Biochemist: Which surface does the binder cover? The target is an FMN-dependent NADH:quinone oxidoreductase from Albidiferax ferrireducens.

Target sequence: MKLLHVDSSILGTYSVSRQLSAEIVAEWRKSRPDTTVEYLDLALNAPNHFGADAIAIKGIAQPEPTEAQRAENALSEQLVSQFLASDVIVIGAPFYNFSIPTQLKAWIDRLAQPGRTFTYNEKGPLGLATGKTVIVASTRGGAYSTSEGGQAMEHQESYLKVVFGFFGITDVRIVRAEGLAMGDAPKAAALSAARADMELATA

Starting minibinder: PEHFTEAEQRQIDEIVYLAFQFGELLPLVLRELDRIIAEARAKGEEGSSRARIARLAKRIILAIQAMRRQ

Here is the predicted structure of the unmutated complex.
């Protein structure tokens, strides 16, 4: 069993998503002690913004890759290989400006690799990253899950479900702590509920 | 037979990916596929890997376009 632990929060020791993602990994290993863990901190070591050098336009113009394109392709191959080698992916995903951190998005853009995480046929796209579990430590200052208005505003959990679904991952588990900036009592309740949810998500 | 190697399938996937996930590229992709297919026909090379890839990629693109218009 191989677990990839990904953090993306820019807030260091203040980060609840880092606390929860680490706790999820610990709970997973408690029931599966032979689990090997690889750690990726995207706040410290993210790929650059998704740029033209990361896109291989092969088979159309038959271009020779530049040195910059070769470097970006090698990084993409490293990240997609690390992802595909993992059975379980635990992601710390704080809610930033209605969505995920830019560093997390940059990583996801590199995972979108034709012939590796998806393929196409006449019926449309087909995900290739099957048999994997994604567990998201979803943290939010406000509350967005308990009303239609809130649900319409969030592009964090909904986006992650769409993109991992495109890769063929239907087992996406959410461990949510929201309302963290709404007072001490709401924060304590949110963390207690999240810890109960992580016991279920790791069973 | 319509067998494609892993490398050929990756090329097909790359072409279709560019067409749909980079929306501005769709007309360029279709124009280049048509050029490749026409060139292969003119040279009697319709059975080549390059021509077979271009035809399948085009067929997939058109099938997906048709589904999305409905």
């Amino acid at each position: 069993m191989k677990l990839l632990h990904v953090d993306s929060s820019i807030l260091g020791t203040y980060s609840v998503s880092r606390q929860l993602s680490a706790e999820i990994v610990a709970e997973w290993r408690k029931s599966r002690p032979d689990t090997t863990v690889e750690y990726l901190d995207l706040a410290l070591n993210a790929p650059n913004h998704f740029g033209a050098d990361a896109i291989a336009i092969k088979g159309i113009a038959q271009p020779e890759p530049t040195e910059a394109q070769r470097a970006e392709n090698a990084l993409s191959e490293q990240l997609v290989s690390q992802f595909l080698a993992s059975d379980v992916i635990v992601i710390g995903a704080p809610f930033y400006n209605f969505s995920i951190p830019t560093q997390l998005k940059a990583w996801i853009d590199r995972l979108a690799q034709p012939g590796r995480t998806f393929t196409y046929n006449e019926k449309g796209p087909l995900g290739l990253a099957t048999g994997k579990t994604v567990i998201v430590a979803s943290t939010r200052g406000g509350a967005y899950s308990t009303s239609e208005g809130g649900q319409a505003m969030e592009h964090q959990e909904s986006y992650l479900k769409v993109v991992f679904g495109f890769f063929g991952i239907t087992d996406v588990r959410i461990v949510r702590a929201e309302g963290l900036a709404m007072g001490d009592a709401p924060k304590a309740a949110a963390l207690s509920a999240a810890r109960a949810d992580m016991e279920l998500a790791t069973a | 037979p319509e067998h494609f190697t892993e490398a050929e399938q990756r090329q097909i996937d790359e072409i279709v990916y560019l067409a749909f996930q980079f929306g501005e590229l769709l007309p360029l992709v279709l124009r280049e596929l048509d050029r490749i297919i026409a060139e292969a026909r003119a040279k009697g090379e319709e059975g080549s890997s390059r021509a077979r890839i271009a035809r399948l990629a085009k067929r997939i693109i058109l099938a997906i376009q048709a589904m999305r218009r409905q």

Structural biologist: It covers a hydrophobic patch including target Phe50, Ile55, Ile57 and Ile60, and a stretch of loops and strand from Pro114 to Gly124. The structures and every shift in binding described here come from computation, with no measurement to confirm them.

Biochemist: We begin with D13I. In the binder's first helix, Asp13 packs against target Pro114 and Thr119, and hydrogen-bonds to Thr119 and the backbone of Gly115 and Tyr120. What happens?

Structural biologist: It ranks about level with the start, which remains the incumbent, our best design so far. Isoleucine rests against target Pro114, Thr119 and Tyr120, so nonpolar packing may offset the lost hydrogen bonds.

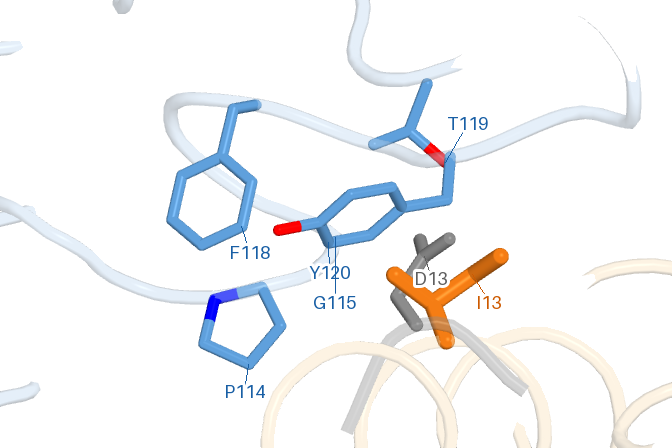
D13I beside target Pro114, Thr119 and Tyr120, with the old side chain gray, the new one orange and target residues blue. These views use one predicted model apiece and draw its polar contacts as dashes; some don't hold up in repeat predictions, and the text doesn't count them.

Biochemist: What about E14R? Binder Glu14 lies against target Pro114.

Structural biologist: The ranking hardly moves, so glutamate stays. Arginine keeps that contact and hydrogen-bonds to the backbone of target Ala56. Either charge seems acceptable here.

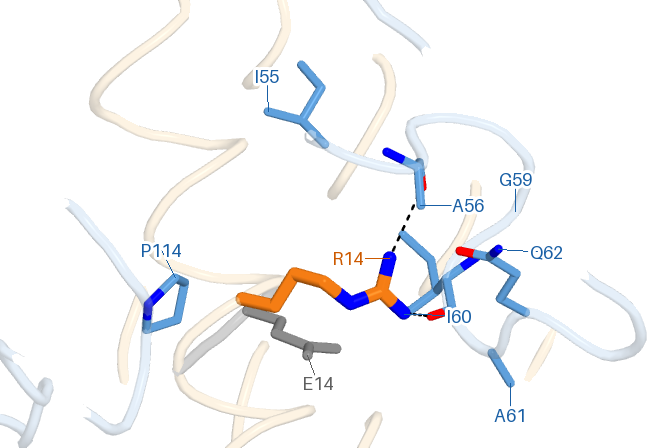
E14R near target Ala56 and Pro114.

Biochemist: Next comes Q9S+Q21W+M67T. Binder Gln9 grazes target Thr119 and Tyr120, Gln21 grazes Tyr120 and Phe166, and Met67, in the third helix, leans on Lys123.

Structural biologist: This design is less likely to bind, by the model, and is dropped. It has no reliable placement on the target. Tryptophan might crowd the interface, or the shorter side chains might lose reach, but the edits cannot be separated.

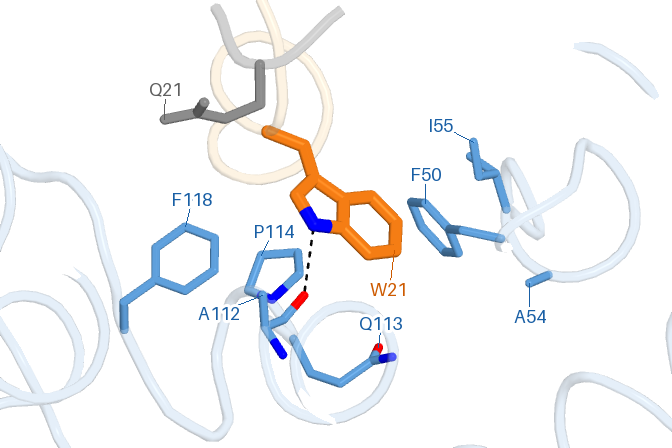
Q21W with target Phe50, Ile55, Pro114 and Phe118.

Biochemist: And M67R, at that same contact with target Lys123?

Structural biologist: It ranks better and becomes the incumbent. Arginine still packs on Lys123, plausibly through its long aliphatic stem. Elsewhere, binder Arg10 gains a salt bridge to target Glu77, while binder Ile60 loses contact with target Tyr120 and Glu122. The local contact alone doesn't explain the gain.

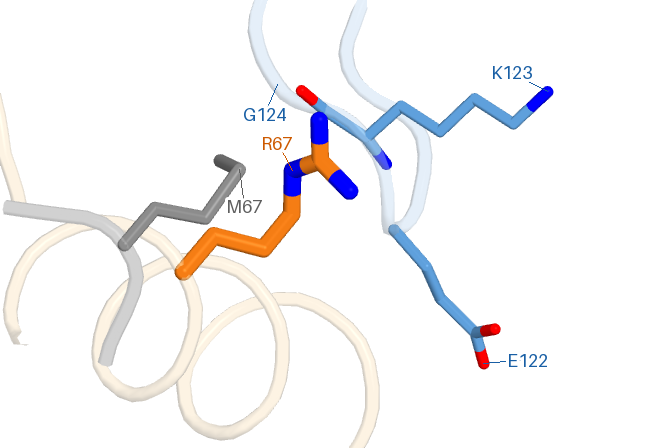
M67R beside target Glu122, Lys123 and Gly124.

Biochemist: How does R50K+R59N+I64K fare? In the binder's third helix, Arg50 brushes target Gly59, Arg59 forms a salt bridge with Glu122, and Ile64 sits against Gly124.

Structural biologist: It is about as likely to bind, by the model, and is not kept. Neither lysine holds a steady contact, and asparagine only skims Glu122. Binder Gln9, Phe20 and Ile60 gain contacts with target Tyr120, which may compensate.

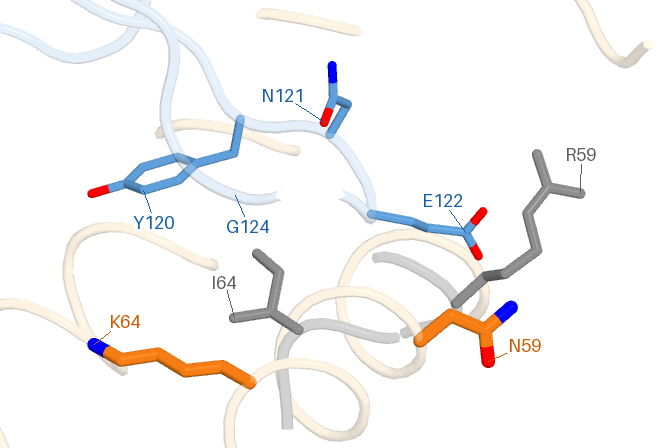
I64K and R59N near target Tyr120, Glu122 and Gly124.

Biochemist: Now I60M. The binder's Ile60 packs against target Asn121.

Structural biologist: That ranks far worse, with no dependable bound arrangement, so isoleucine stays. Its compact, branched shape may fit the target or support the binder's helices in a way flexible methionine cannot.

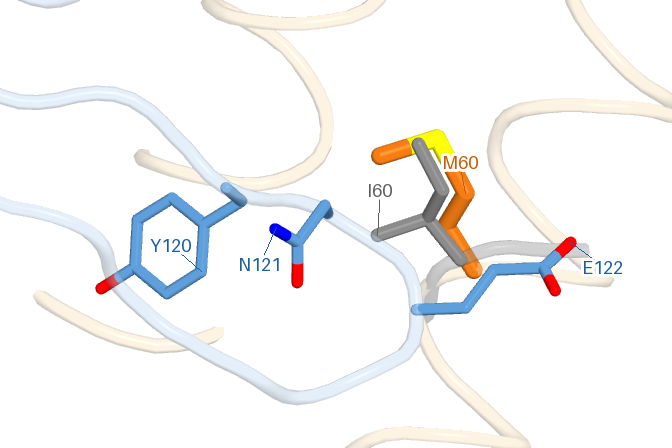
I60M beside target Tyr120, Asn121 and Glu122.

Biochemist: What does R50K do alone, given binder Arg50's glancing contact with target Gly59?

Structural biologist: It ties with the incumbent and is set aside. Lysine preserves the charge but has no lasting target contact, suggesting this position is peripheral.

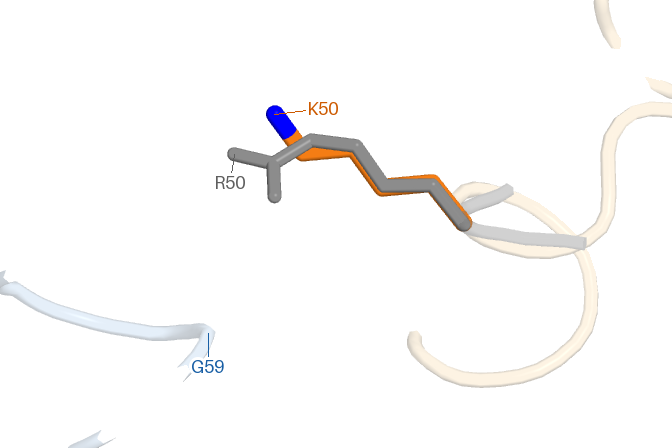
R50K near target Gly59.

Biochemist: Then Q9R, where binder Gln9 only brushes target Thr119 and Tyr120?

Structural biologist: The model finds this more likely to bind, and it is carried forward. Arg9 hydrogen-bonds to the backbone of target Tyr120. Its longer side chain probably reaches the carbonyl more readily than glutamine does.

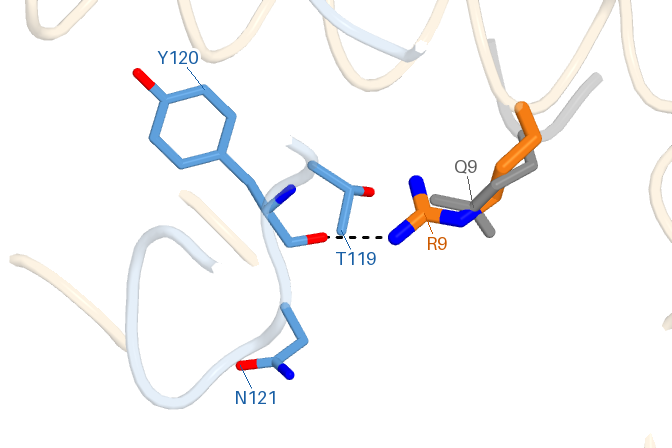
Q9R beside target Thr119, Tyr120 and Asn121.

Biochemist: And Q11R? Binder Gln11, also in the first helix, has no consistent partner on the target.

Structural biologist: This ranks better and joins the incumbent. Arg11 hydrogen-bonds to the backbone of target Lys58, so the likely benefit is a new attachment beside the hydrophobic patch.

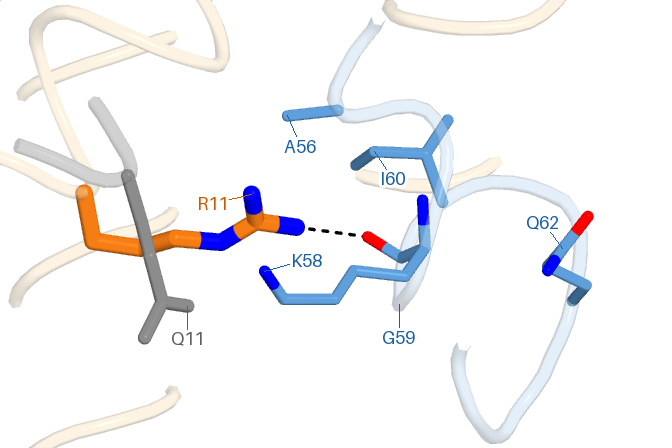
Q11R near target Lys58, Gly59 and Ile60.

Biochemist: In the second helix we have L28Y. Binder Leu28 just reaches target Ile60.

Structural biologist: The rank is essentially unchanged, and leucine remains. Tyrosine skims target Ile57, Ile60 and Ala61, perhaps too loosely to help. Binder Arg10 also gains a hydrogen bond to target Gln113, without evident benefit.

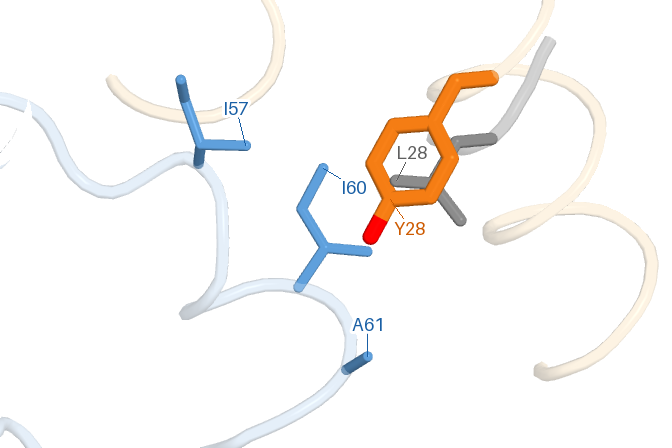
L28Y beside target Ile57, Ile60 and Ala61.

Biochemist: What about Q21M? In this incumbent, binder Gln21 makes no steady target contact.

Structural biologist: It is neither more nor less likely to bind, by the model, and is left out. Methionine finds no partner either, which probably explains the tie.

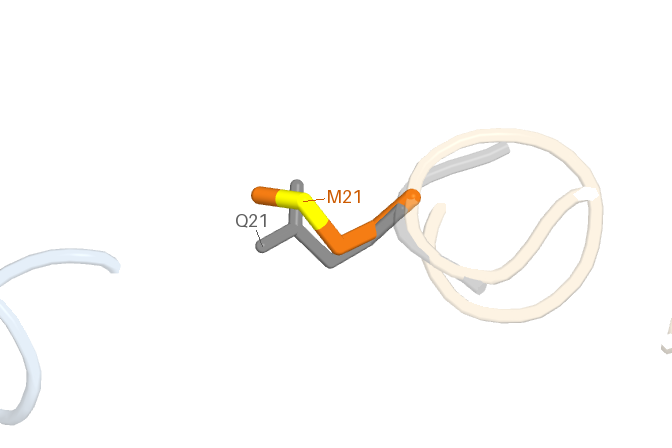
Q21M, with no target residue close enough to be drawn.

Biochemist: Next is Y17E+L18K+R67S. Binder Tyr17 packs against target Pro114, Phe118 and Tyr120, Leu18 against Ile57, and Arg67 against Lys123.

Structural biologist: It ranks far worse and is discarded, with no trustworthy placement of the binder. Putting charges against nonpolar surface is a plausible cause, since they must shed water to fit. Serine also shortens position 67, so no single edit can be blamed.

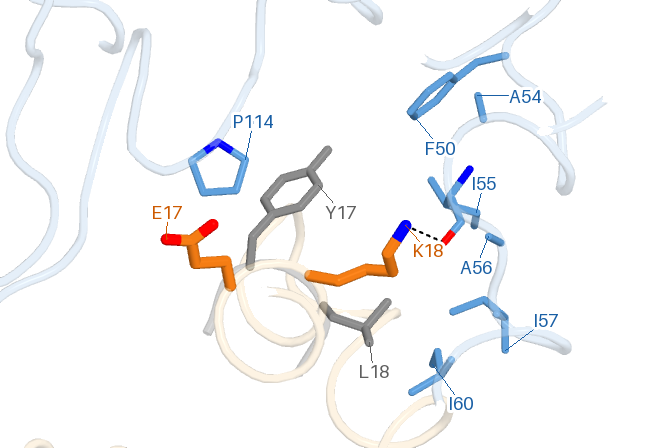
L18K and Y17E near target Ile55, Ile57 and Pro114.

Biochemist: How about V16A? Binder Val16 rests on target Tyr120.

Structural biologist: The two rank much the same, so valine stays. Alanine still packs on Tyr120, suggesting a methyl group is enough.

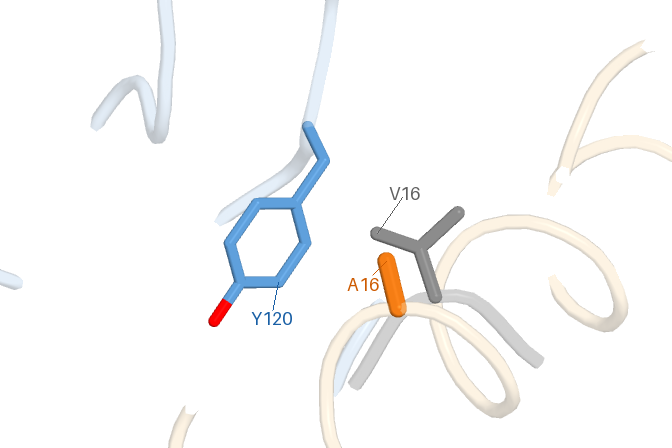
V16A beside target Tyr120.

Biochemist: And V16A+F20D+L28Y? Binder Val16 contacts target Tyr120, Phe20 has no steady partner, and Leu28 grazes target Ile60.

Structural biologist: This combination is more likely to bind, by the model, and becomes the incumbent. Asp20 hydrogen-bonds to and packs on target Tyr120, which binder Ala16 and Ile64 also contact. Tyr28 now settles against target Ile60. Since V16A and L28Y each tie alone, Asp20 is a plausible contributor, but it is never tried alone and the edits may cooperate.

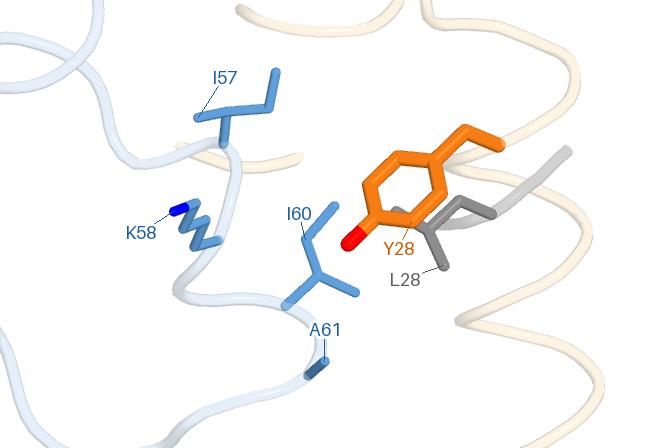
L28Y with target Ile57, Lys58, Ile60 and Ala61.

Biochemist: What does Q21M do in this setting, where binder Gln21 lightly touches target Tyr120 and Phe166?

Structural biologist: It ranks about even, and glutamine is retained. Methionine packs against target Phe166, but that contact apparently adds little.

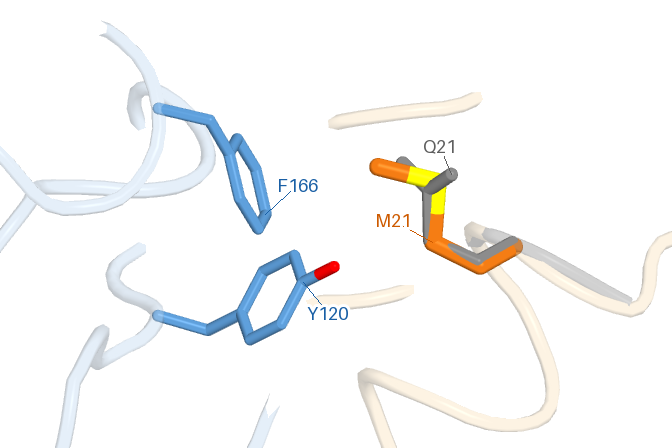
Q21M near target Tyr120 and Phe166.

Biochemist: Which design is best overall?

Structural biologist: The one carrying Q9R+Q11R+V16A+F20D+L28Y+M67R. It ranks far better than the start, and its interface is confidently predicted.

Final sequence: PEHFTEAERRRIDEIAYLADQFGELLPYVLRELDRIIAEARAKGEEGSSRARIARLAKRIILAIQARRRQ

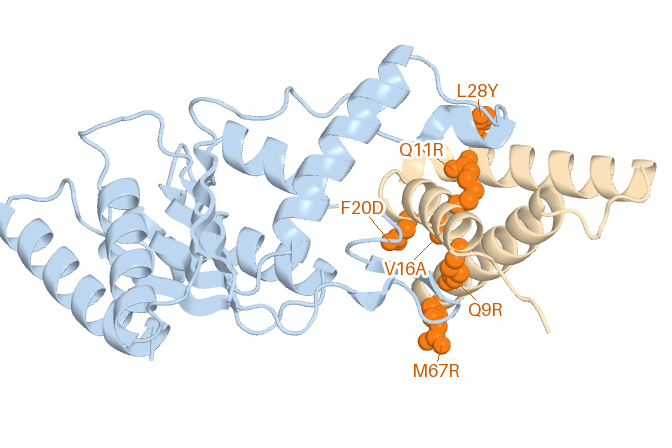
The final complex, with the target pale blue, the binder pale orange and side chains that differ from the start as orange spheres.

Biochemist: So what does this target want from a binder?

Structural biologist: The predictions favor a nonpolar center with long polar side chains around it. Binder Tyr17 covers target Pro114 and Phe118, while binder Leu18, Phe22, Leu25, Tyr28 and Val29 cover the patch of target Phe50, Ile55, Ile57 and Ile60. Target Tyr120 is a hub, met by binder Ala16, Ile60 and Ile64 through packing and by Asp13 and Asp20 through hydrogen bonds.

Arginine is favored at binder positions 9 and 11, where it reaches the target backbone, and at 67, against target Lys123. In the final model Arg11 bonds to target Gly59 rather than Lys58, so its exact partner may vary. Binder Arg10 pairs with target Glu77, though no step tests it.

Binder positions 13, 14, 16 and 50 tolerate the replacements tried, and 21 tolerates methionine. The predictions argue against methionine at binder position 60 and, more tentatively because they come in combined edits, against charges at 17 and 18 or short polar side chains at 67.